The starting design, a 67-residue minibinder, lay with its second and third helices against a DUF5615 domain-containing protein from an Acidimicrobiales bacterium.

Target: MRWLLDEMLPRAAVDALNDRGHEAVSAVGIDMRGASDDTVYATAVEQSRIVVTEDEDDFERVLMQAFAAGGPVVPIVVVRKARFGRGGSMPYRLAEALDRWSVENPEPFVGAHYLRGAE

Starting binder: MTVEEVREIANLYAPFMTDEHKEFVDRLLRFARDDPKNADKYAGKVLMFNENVGEAKMAEMKRRGLQ

In silico complex, binder last:
């Protein structure tokens, strides 16, 4: 899958996703540090990338406005880093969960999805 | 506000909604029913989406000169 991880998520997760055969980028890695959520979401739509974020409210608001107006949209995957453990293994556990989610959701519905952590 | 009250409000917006919009609303209301602890969150999302649909319709009508 094609992914855009927002700037609060570790770059090691981007690398781990790409090692699993995905096409992931970080918002920081494409020089969007400090960009508004509107701009980040619009870029994700333009590049056909699923957004991964901890900020459900802001990204879902942008999604709903675009969707209501009949514009193109991408799904949002909402994560909580704490559900994937602490320290150096967290980025790899996050990437594994996103990879599994992509297999379970080959054609994800419009809207926010909530990534289950290791429990 | 109850899920039933939110659905009745959403029905007022149905003439402006695509089938995809209606499916989105239906899914949010199912989430509210299946997750009562977060029902107010999902109901709020439906109300917000209803307003977004109304605003988009008003903007379309203004762009076409229909008022």
């Amino acid at each position: 899958m094609r992914w855009l991880l927002d700037e609060m998520l570790p770059r090691a997760a981007v690398d781990a996703l790409n090692d699993r055969g995905h096409e992931a980028v970080s918002a920081v890695g494409i020089d969007m540090r400090g960009a508004s959520d509107d701009t980040v979401y619009a870029t994700a739509v333009e590049q056909s990338r699923i957004v991964v974020t901890e900020d459900e409210d802001d990204f879902e608001r942008v999604l709903m406005q675009a969707f209501a107006a009949g514009g193109p949209v991408v799904p949002i995957v909402v994560v909580r880093k704490a559900r994937f453990g602490r320290g150096g293994s967290m980025p790899y556990r996050l990437a594994e969960a996103l990879d599994r989610w992509s297999v379970e959701n080959p054609e994800p519905f419009v809207g926010a999805h909530y990534l289950r952590g290791a429990e | 506000m109850t899920v039933e009250e939110v659905r009745e409000i959403a029905n007022l917006y149905a003439p402006f909604m695509t089938d995809e919009h209606k499916e989105f609303v239906d899914r949010l209301l199912r989430f509210a029913r299946d997750d009562p602890k977060n029902a107010d969150k999902y109901a709020g999302k439906v109300l917000m989406f209803n307003e977004n649909v109304g605003e988009a319709k008003m903007a379309e009508m203004k762009r076409r000169g229909l008022q």

At the centre, the binder's Phe24, Met48 and Phe49 gathered around the target's helical Met64, with both rings also touching Phe67. The binder's Glu20, His21, Asn52, Val53 and Ala56 lined the target stretch from Gln65 to Ala69. On one flank, its Lys41 and Lys45 faced the target's acidic Glu56 and Glu60; on another, its Arg27 and Phe31 rested on Phe109 in a target loop. Every structure and binding outcome here was computed, and none was measured.

The first mutant combined Lys45Tyr with Asn52Tyr and came out far behind the start in the prediction. The binder's Lys45 had formed salt bridges with the target's Glu56 and Glu60, and Asn52 had touched Gln65. No reliable pose remained. Losing a positive charge beside acidic residues is a plausible cause, although the two mutations were not separated.

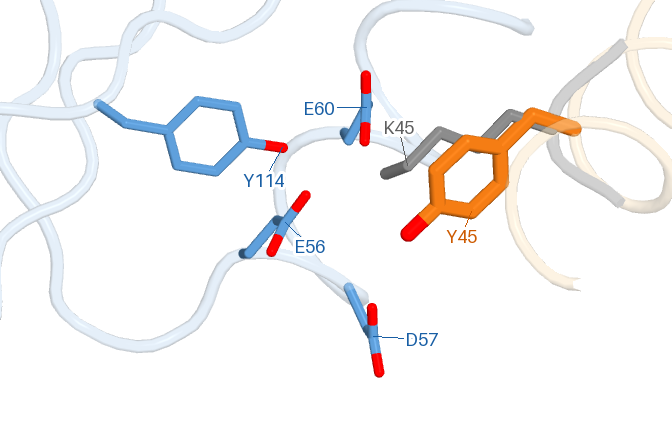
Lys45Tyr is overlaid on the earlier pose near Glu56, Asp57, Glu60 and Tyr114, with the old side chain gray, the new one orange and target residues blue. In every panel, a dashed line is a polar contact in that particular model; some don't hold up in repeat predictions, and the text doesn't count them.

Glu20Asp with Lys45Leu was predicted to weaken binding greatly, and the model could not place the binder with confidence. Leucine cannot make the lysine's salt bridges, while aspartate shortens a side chain that had leaned on the target's Phe67. Either could have mattered.

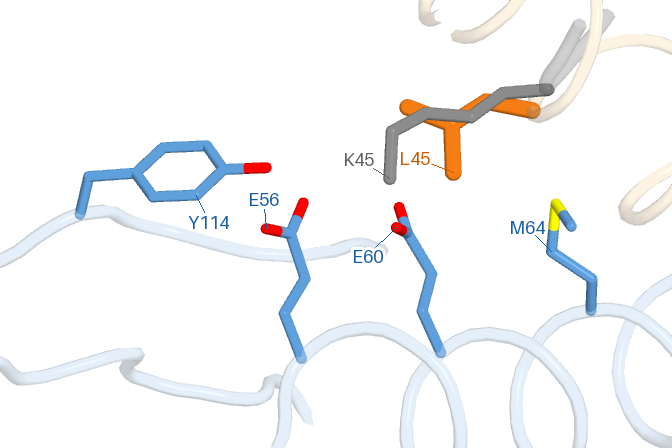
Lys45Leu is overlaid on the earlier pose beside the target's Glu56, Glu60, Met64 and Tyr114.

Phe49Arg, on its own, scored far below the start. The phenylalanine on the binder's third helix had nestled against the target's Met64, Phe67 and Ala68, and with arginine the pose became uncertain. This nonpolar patch presumably wants a broad hydrophobic ring and offers little to compensate a buried charge.

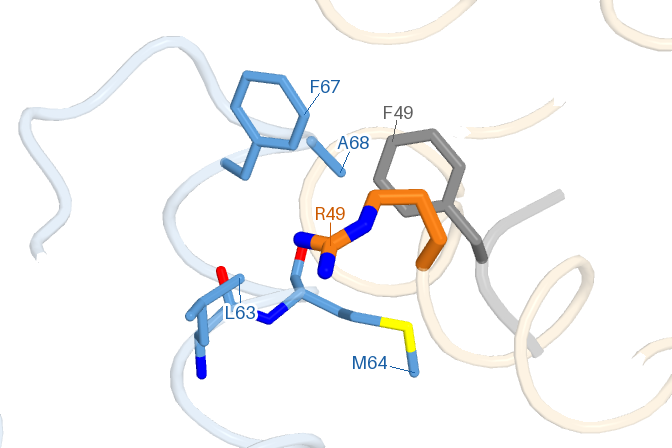
Phe49Arg is set on the earlier pose among the target's Leu63, Met64, Phe67 and Ala68.

His21Val left the binder much less likely to bind, by the model. From the second helix, histidine had hydrogen-bonded to the backbone of the target's Phe67 while touching Phe67 and Ala68. Valine is shorter and its side chain cannot make that bond, which may explain why no dependable pose emerged.

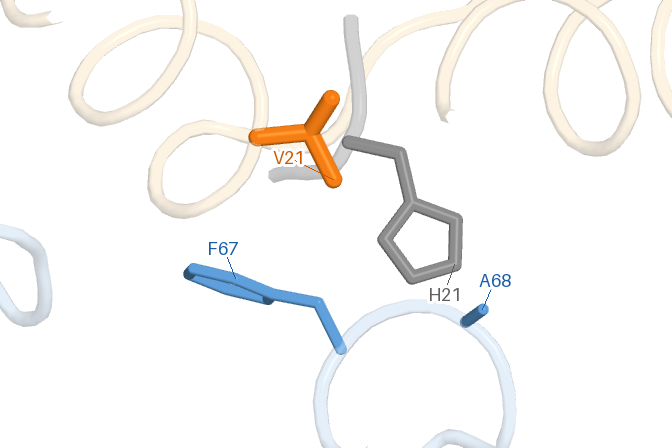
His21Val is shown with the target's Phe67 and Ala68.

Pairing His21Ile with Arg27Lys was also predicted to be very damaging, with no convincing placement. Isoleucine, like valine, gives up the hydrogen bond. Lysine keeps the charge but lacks the flat guanidinium group of the arginine that had lain on the target's Phe109. Given the valine result, position 21 alone might account for the loss.

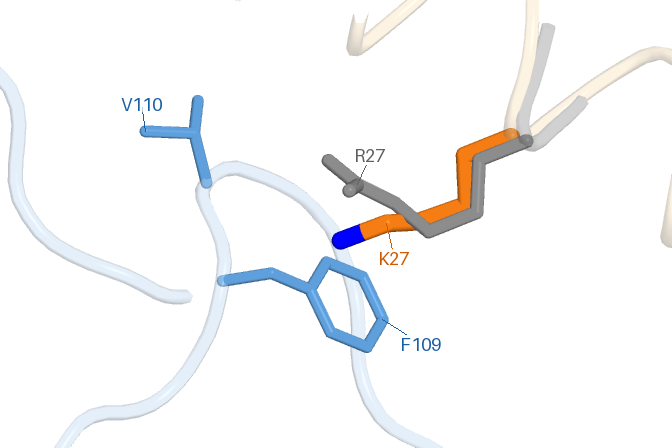
Arg27Lys is overlaid on the earlier pose next to the target's Phe109 and Val110.

Arg27Phe came out behind in the prediction. The new ring kept the contact with the target's Phe109 and reached on to Gly111, Ala112 and His113. Elsewhere, the binder's His21 gained a hydrogen bond to the Ala68 backbone, Glu23 met Phe109, and Phe24 picked up Leu63 but lost Val110. I suspect the binder sat a little differently against the loop; the extra contacts did not add up to a better prediction.

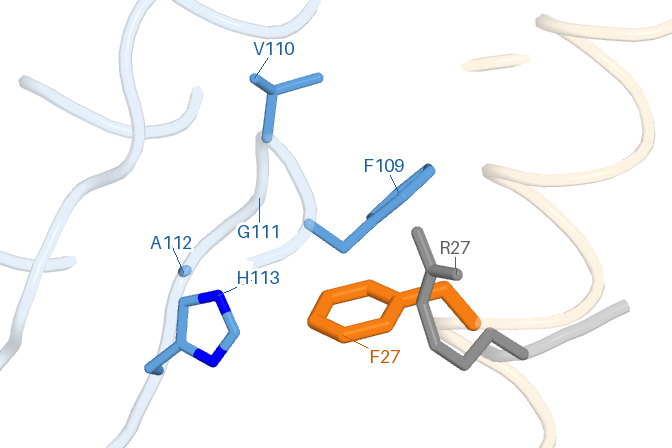
Arg27Phe is shown along the target's Phe109, Val110, Gly111, Ala112 and His113.

Phe49Ile scored far below the start and gave no trustworthy pose. Isoleucine is hydrophobic, so greasiness alone was evidently not enough against the target's Met64, Phe67 and Ala68. Together with the arginine result, this suggests that the size and flat shape of the ring mattered.

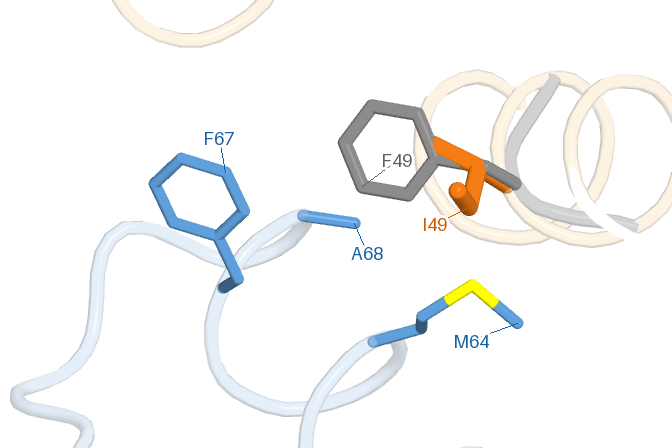
Phe49Ile is overlaid on the earlier pose against the target's Met64, Phe67 and Ala68.

With Arg27Tyr, predicted binding weakened sharply. Tyrosine still lay on the target's Phe109 and added a hydrogen bond to the Ala112 backbone, but the binder's Phe24 again lost Val110. That shared loss may count against both aromatic replacements, though the contacts do not explain why tyrosine fared worse than phenylalanine.

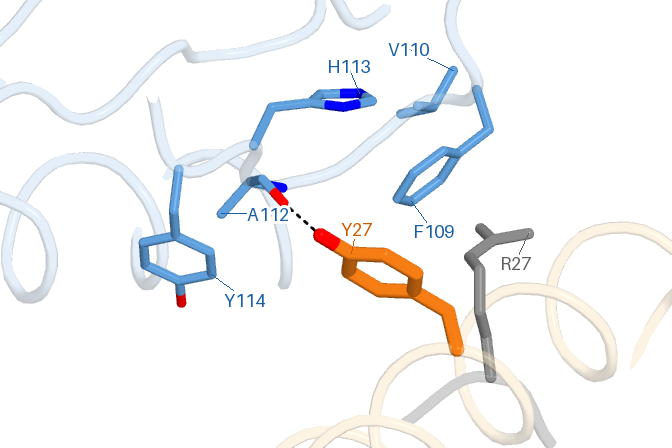
Arg27Tyr is shown with the target's Phe109, Val110, Ala112, His113 and Tyr114.

Asp26Glu came out ahead in the prediction and became the running best, so later mutants all carried it. Neither side chain at this second-helix position touched the target consistently, and the contacts leave the gain unexplained. Glutamate generally suits a helix better than aspartate, so it may have steadied the one bearing Phe24 and Arg27.

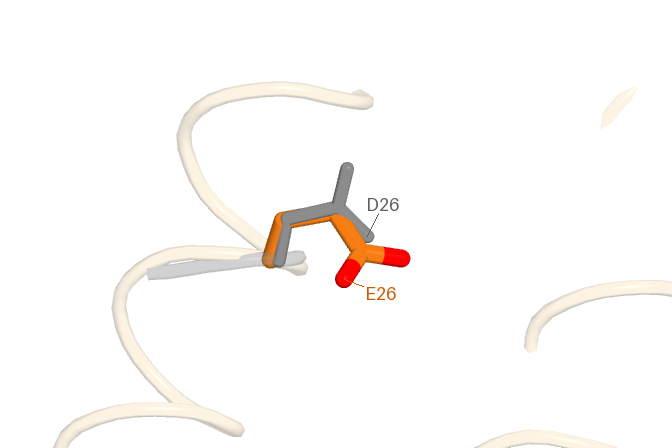
Asp26Glu is shown on the binder, with no target residue near enough to draw.

Phe24Met was much less likely to bind than the running best, by the model. The ring had spanned the target's helical Met64 and Phe67 and the loop residue Val110. With methionine the binder had no well-defined placement, perhaps because a slim, flexible chain cannot fill that junction as an aromatic ring does.

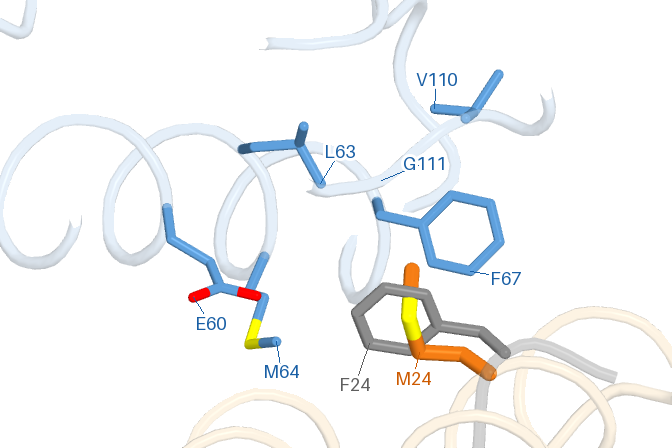
Phe24Met is shown among the target's Glu60, Leu63, Met64, Phe67, Val110 and Gly111.

Glu20Tyr and His21Trp together fell far behind in the prediction, leaving the pose in doubt. Both original residues had rested on the target's Phe67. Two bulky rings may have crowded that spot or spoiled the geometry of the histidine's backbone hydrogen bond, but their effects cannot be told apart.

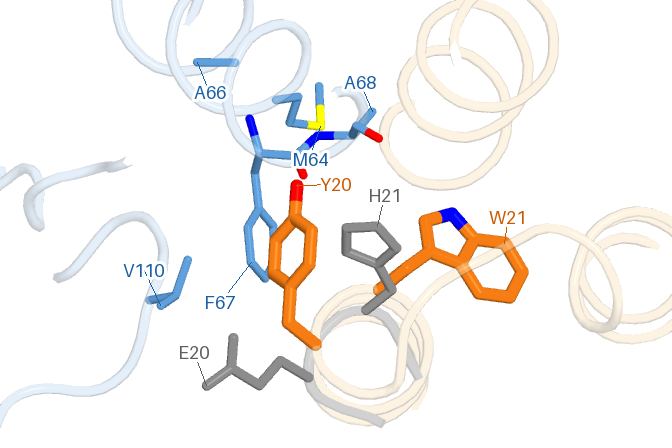
Glu20Tyr and His21Trp are overlaid on the earlier pose near the target's Met64, Ala66, Phe67, Ala68 and Val110.

Phe24Met with Val53Phe scored far below the running best, again without a reliable pose. The binder's Val53 had made a compact contact with the target's Ala68. The larger ring there did not rescue Met24, and since methionine alone had already cost so much, little can be concluded about position 53.

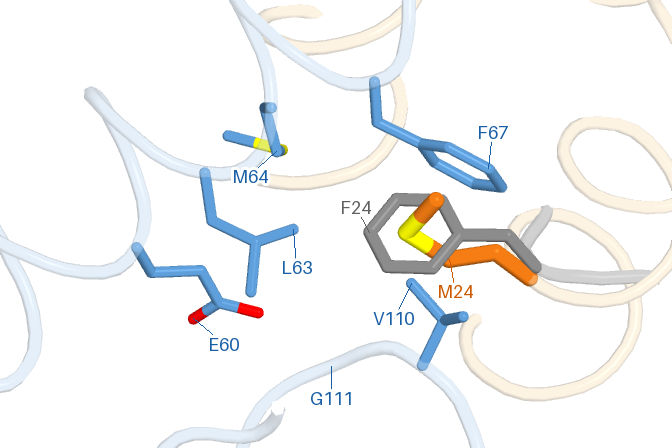
Phe24Met is set on the earlier pose with the target's Glu60, Leu63, Met64, Phe67, Val110 and Gly111.

Lys45Arg plus Ala56Lys was predicted to be severely damaging, and no firm placement was found. Arginine preserves the charge facing the target's Glu56 and Glu60, so charge there did not guarantee a good result. Its shape may have fitted poorly, or the long lysine may not have suited the spot where the binder's small Ala56 had met the target's Ala69.

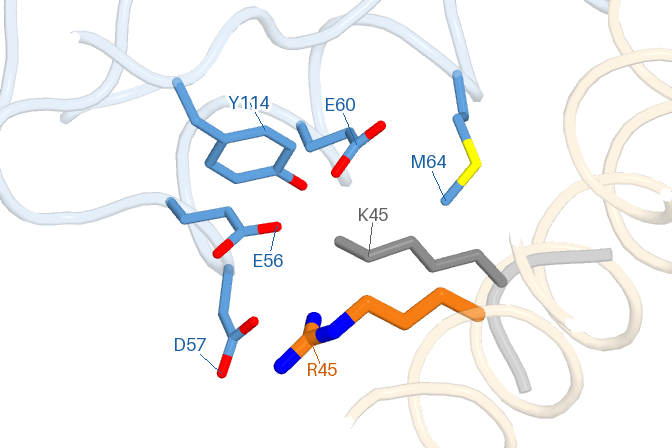
Lys45Arg is overlaid on the earlier pose by the target's Glu56, Asp57, Glu60, Met64 and Tyr114.

Asn52His was predicted to be tolerated, scoring about level with the running best, and was not kept. Asparagine had touched the target's Gln65, and histidine extended this to Met64. The position evidently had room for a ring, though this one brought no clear benefit.

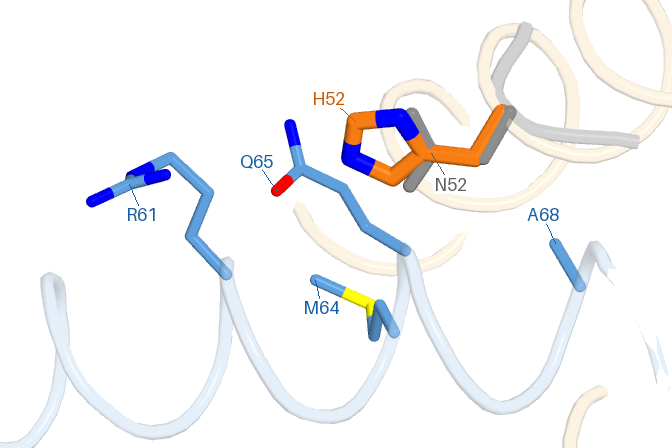
Asn52His is shown facing the target's Arg61, Met64, Gln65 and Ala68.

Glu20Ile with Asn52His scored below the running best. His52 touched the target's Met64 and Gln65 as before, and Ile20 kept the glutamate's contact with Phe67. Because the histidine alone had been neutral, the isoleucine is the likelier culprit, although the contacts do not show why.

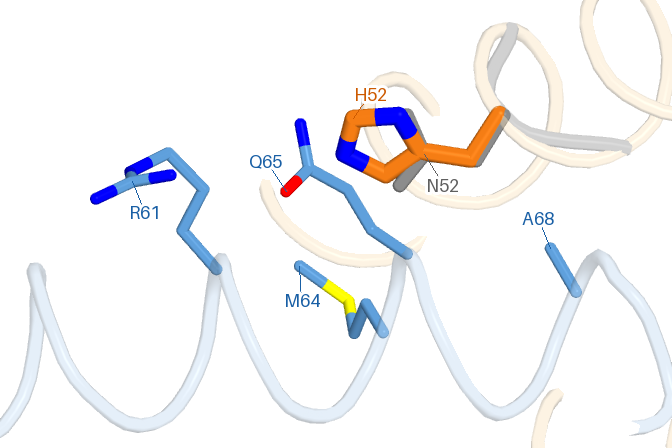
Asn52His is shown in this double mutant with the target's Arg61, Met64, Gln65 and Ala68.

Arg27Leu with Asn52Thr was predicted to weaken binding. Leucine stayed on the target's Phe109, threonine added Ala68 to the Gln65 contact, and the binder's Ala56 also reached Ala68. However, the binder's Lys41 lost its salt bridge to Glu56, and Phe24 lost Val110, as it had with both aromatics at 27. That recurrence hints that Arg27 helps seat the binder on the loop, though threonine may have contributed here.

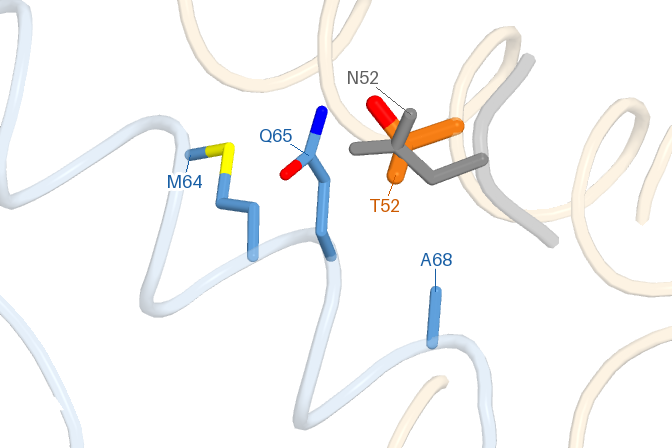
Asn52Thr is shown beside the target's Met64, Gln65 and Ala68.

Arg27Ala and Phe31Leu made the binder far less likely to bind, by the model, which settled on no credible pose. Both original side chains had lain on the target's Phe109. Shrinking them together probably stripped away much of the hold on that loop.

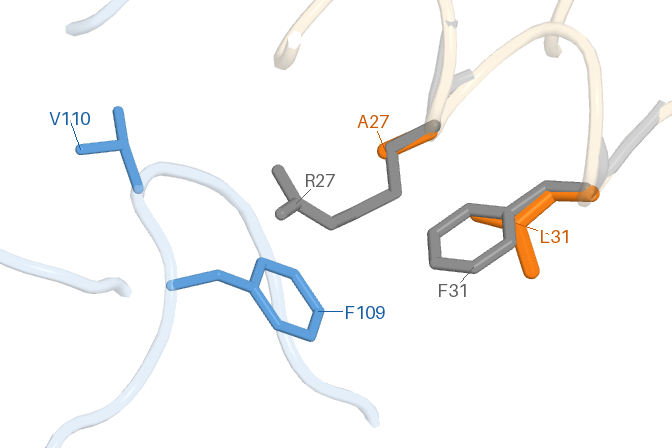
Arg27Ala and Phe31Leu are overlaid on the earlier pose at the target's Phe109 and Val110.

Phe24Tyr with Asn52Phe was predicted to strengthen binding and became the running best. Tyr24 kept the ring's contacts with the target's Met64, Phe67 and Val110, added Gly111, and hydrogen-bonded to Glu60. Phe52 spread from Gln65 onto Arg61 and Met64. The binder's Lys41, Tyr42 and Lys45 also gained packing against Glu56, Tyr114 and Met64, respectively. A hydroxyl can satisfy an acid at the edge of a nonpolar patch, and a phenyl ring can cover long aliphatic side chains, so both mutations make chemical sense. Neither was tried alone, so the credit stays shared.

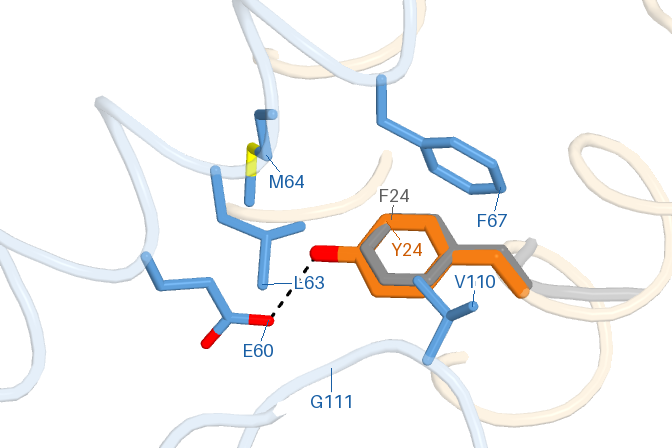
Phe24Tyr is shown among the target's Glu60, Leu63, Met64, Phe67, Val110 and Gly111.

The overall best thus carried Phe24Tyr, Asp26Glu and Asn52Phe, and came out far ahead of the start in the prediction. In its confidently modelled interface, the binder's Arg27 also hydrogen-bonded to the backbone of the target's Val110, and Met48 touched Arg61 as well as Met64.

Final binder: MTVEEVREIANLYAPFMTDEHKEYVERLLRFARDDPKNADKYAGKVLMFNEFVGEAKMAEMKRRGLQ

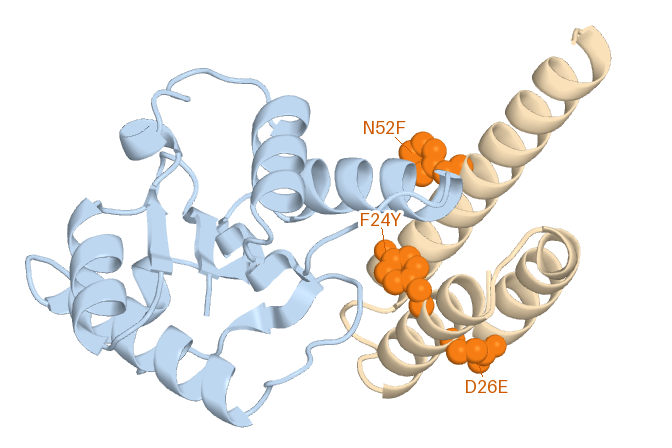
The whole final complex has the target in pale blue, the binder in pale orange and the side chains changed from the start as orange spheres.

Against this target, the predictions favored an aromatic core over Met64, Phe67 and Ala68. That meant phenylalanine at binder position 49, rather than isoleucine or arginine, and a ring at 24, rather than methionine. The best combination used Tyr24, reaching the target's Glu60, together with Phe52 across Arg61, Met64 and Gln65. At 21 they favored histidine, with its bond to the Phe67 backbone, and every mutant replacing it fell far behind.

Around that core, they favored the binder's Arg27 and Phe31 on the target's Phe109, and Lys41 and Lys45 facing Glu56 and Glu60, although Lys41 was never mutated and Phe31 and Lys45 were changed only in pairs. Glutamate was preferred to aspartate at 26, off the interface, and on weaker evidence Glu20 and the small Val53 and Ala56 were best left alone. The things to avoid, by the model, were charge in the nonpolar centre, trimming the central rings, and swapping out Arg27, even for a ring that made more contacts with the loop.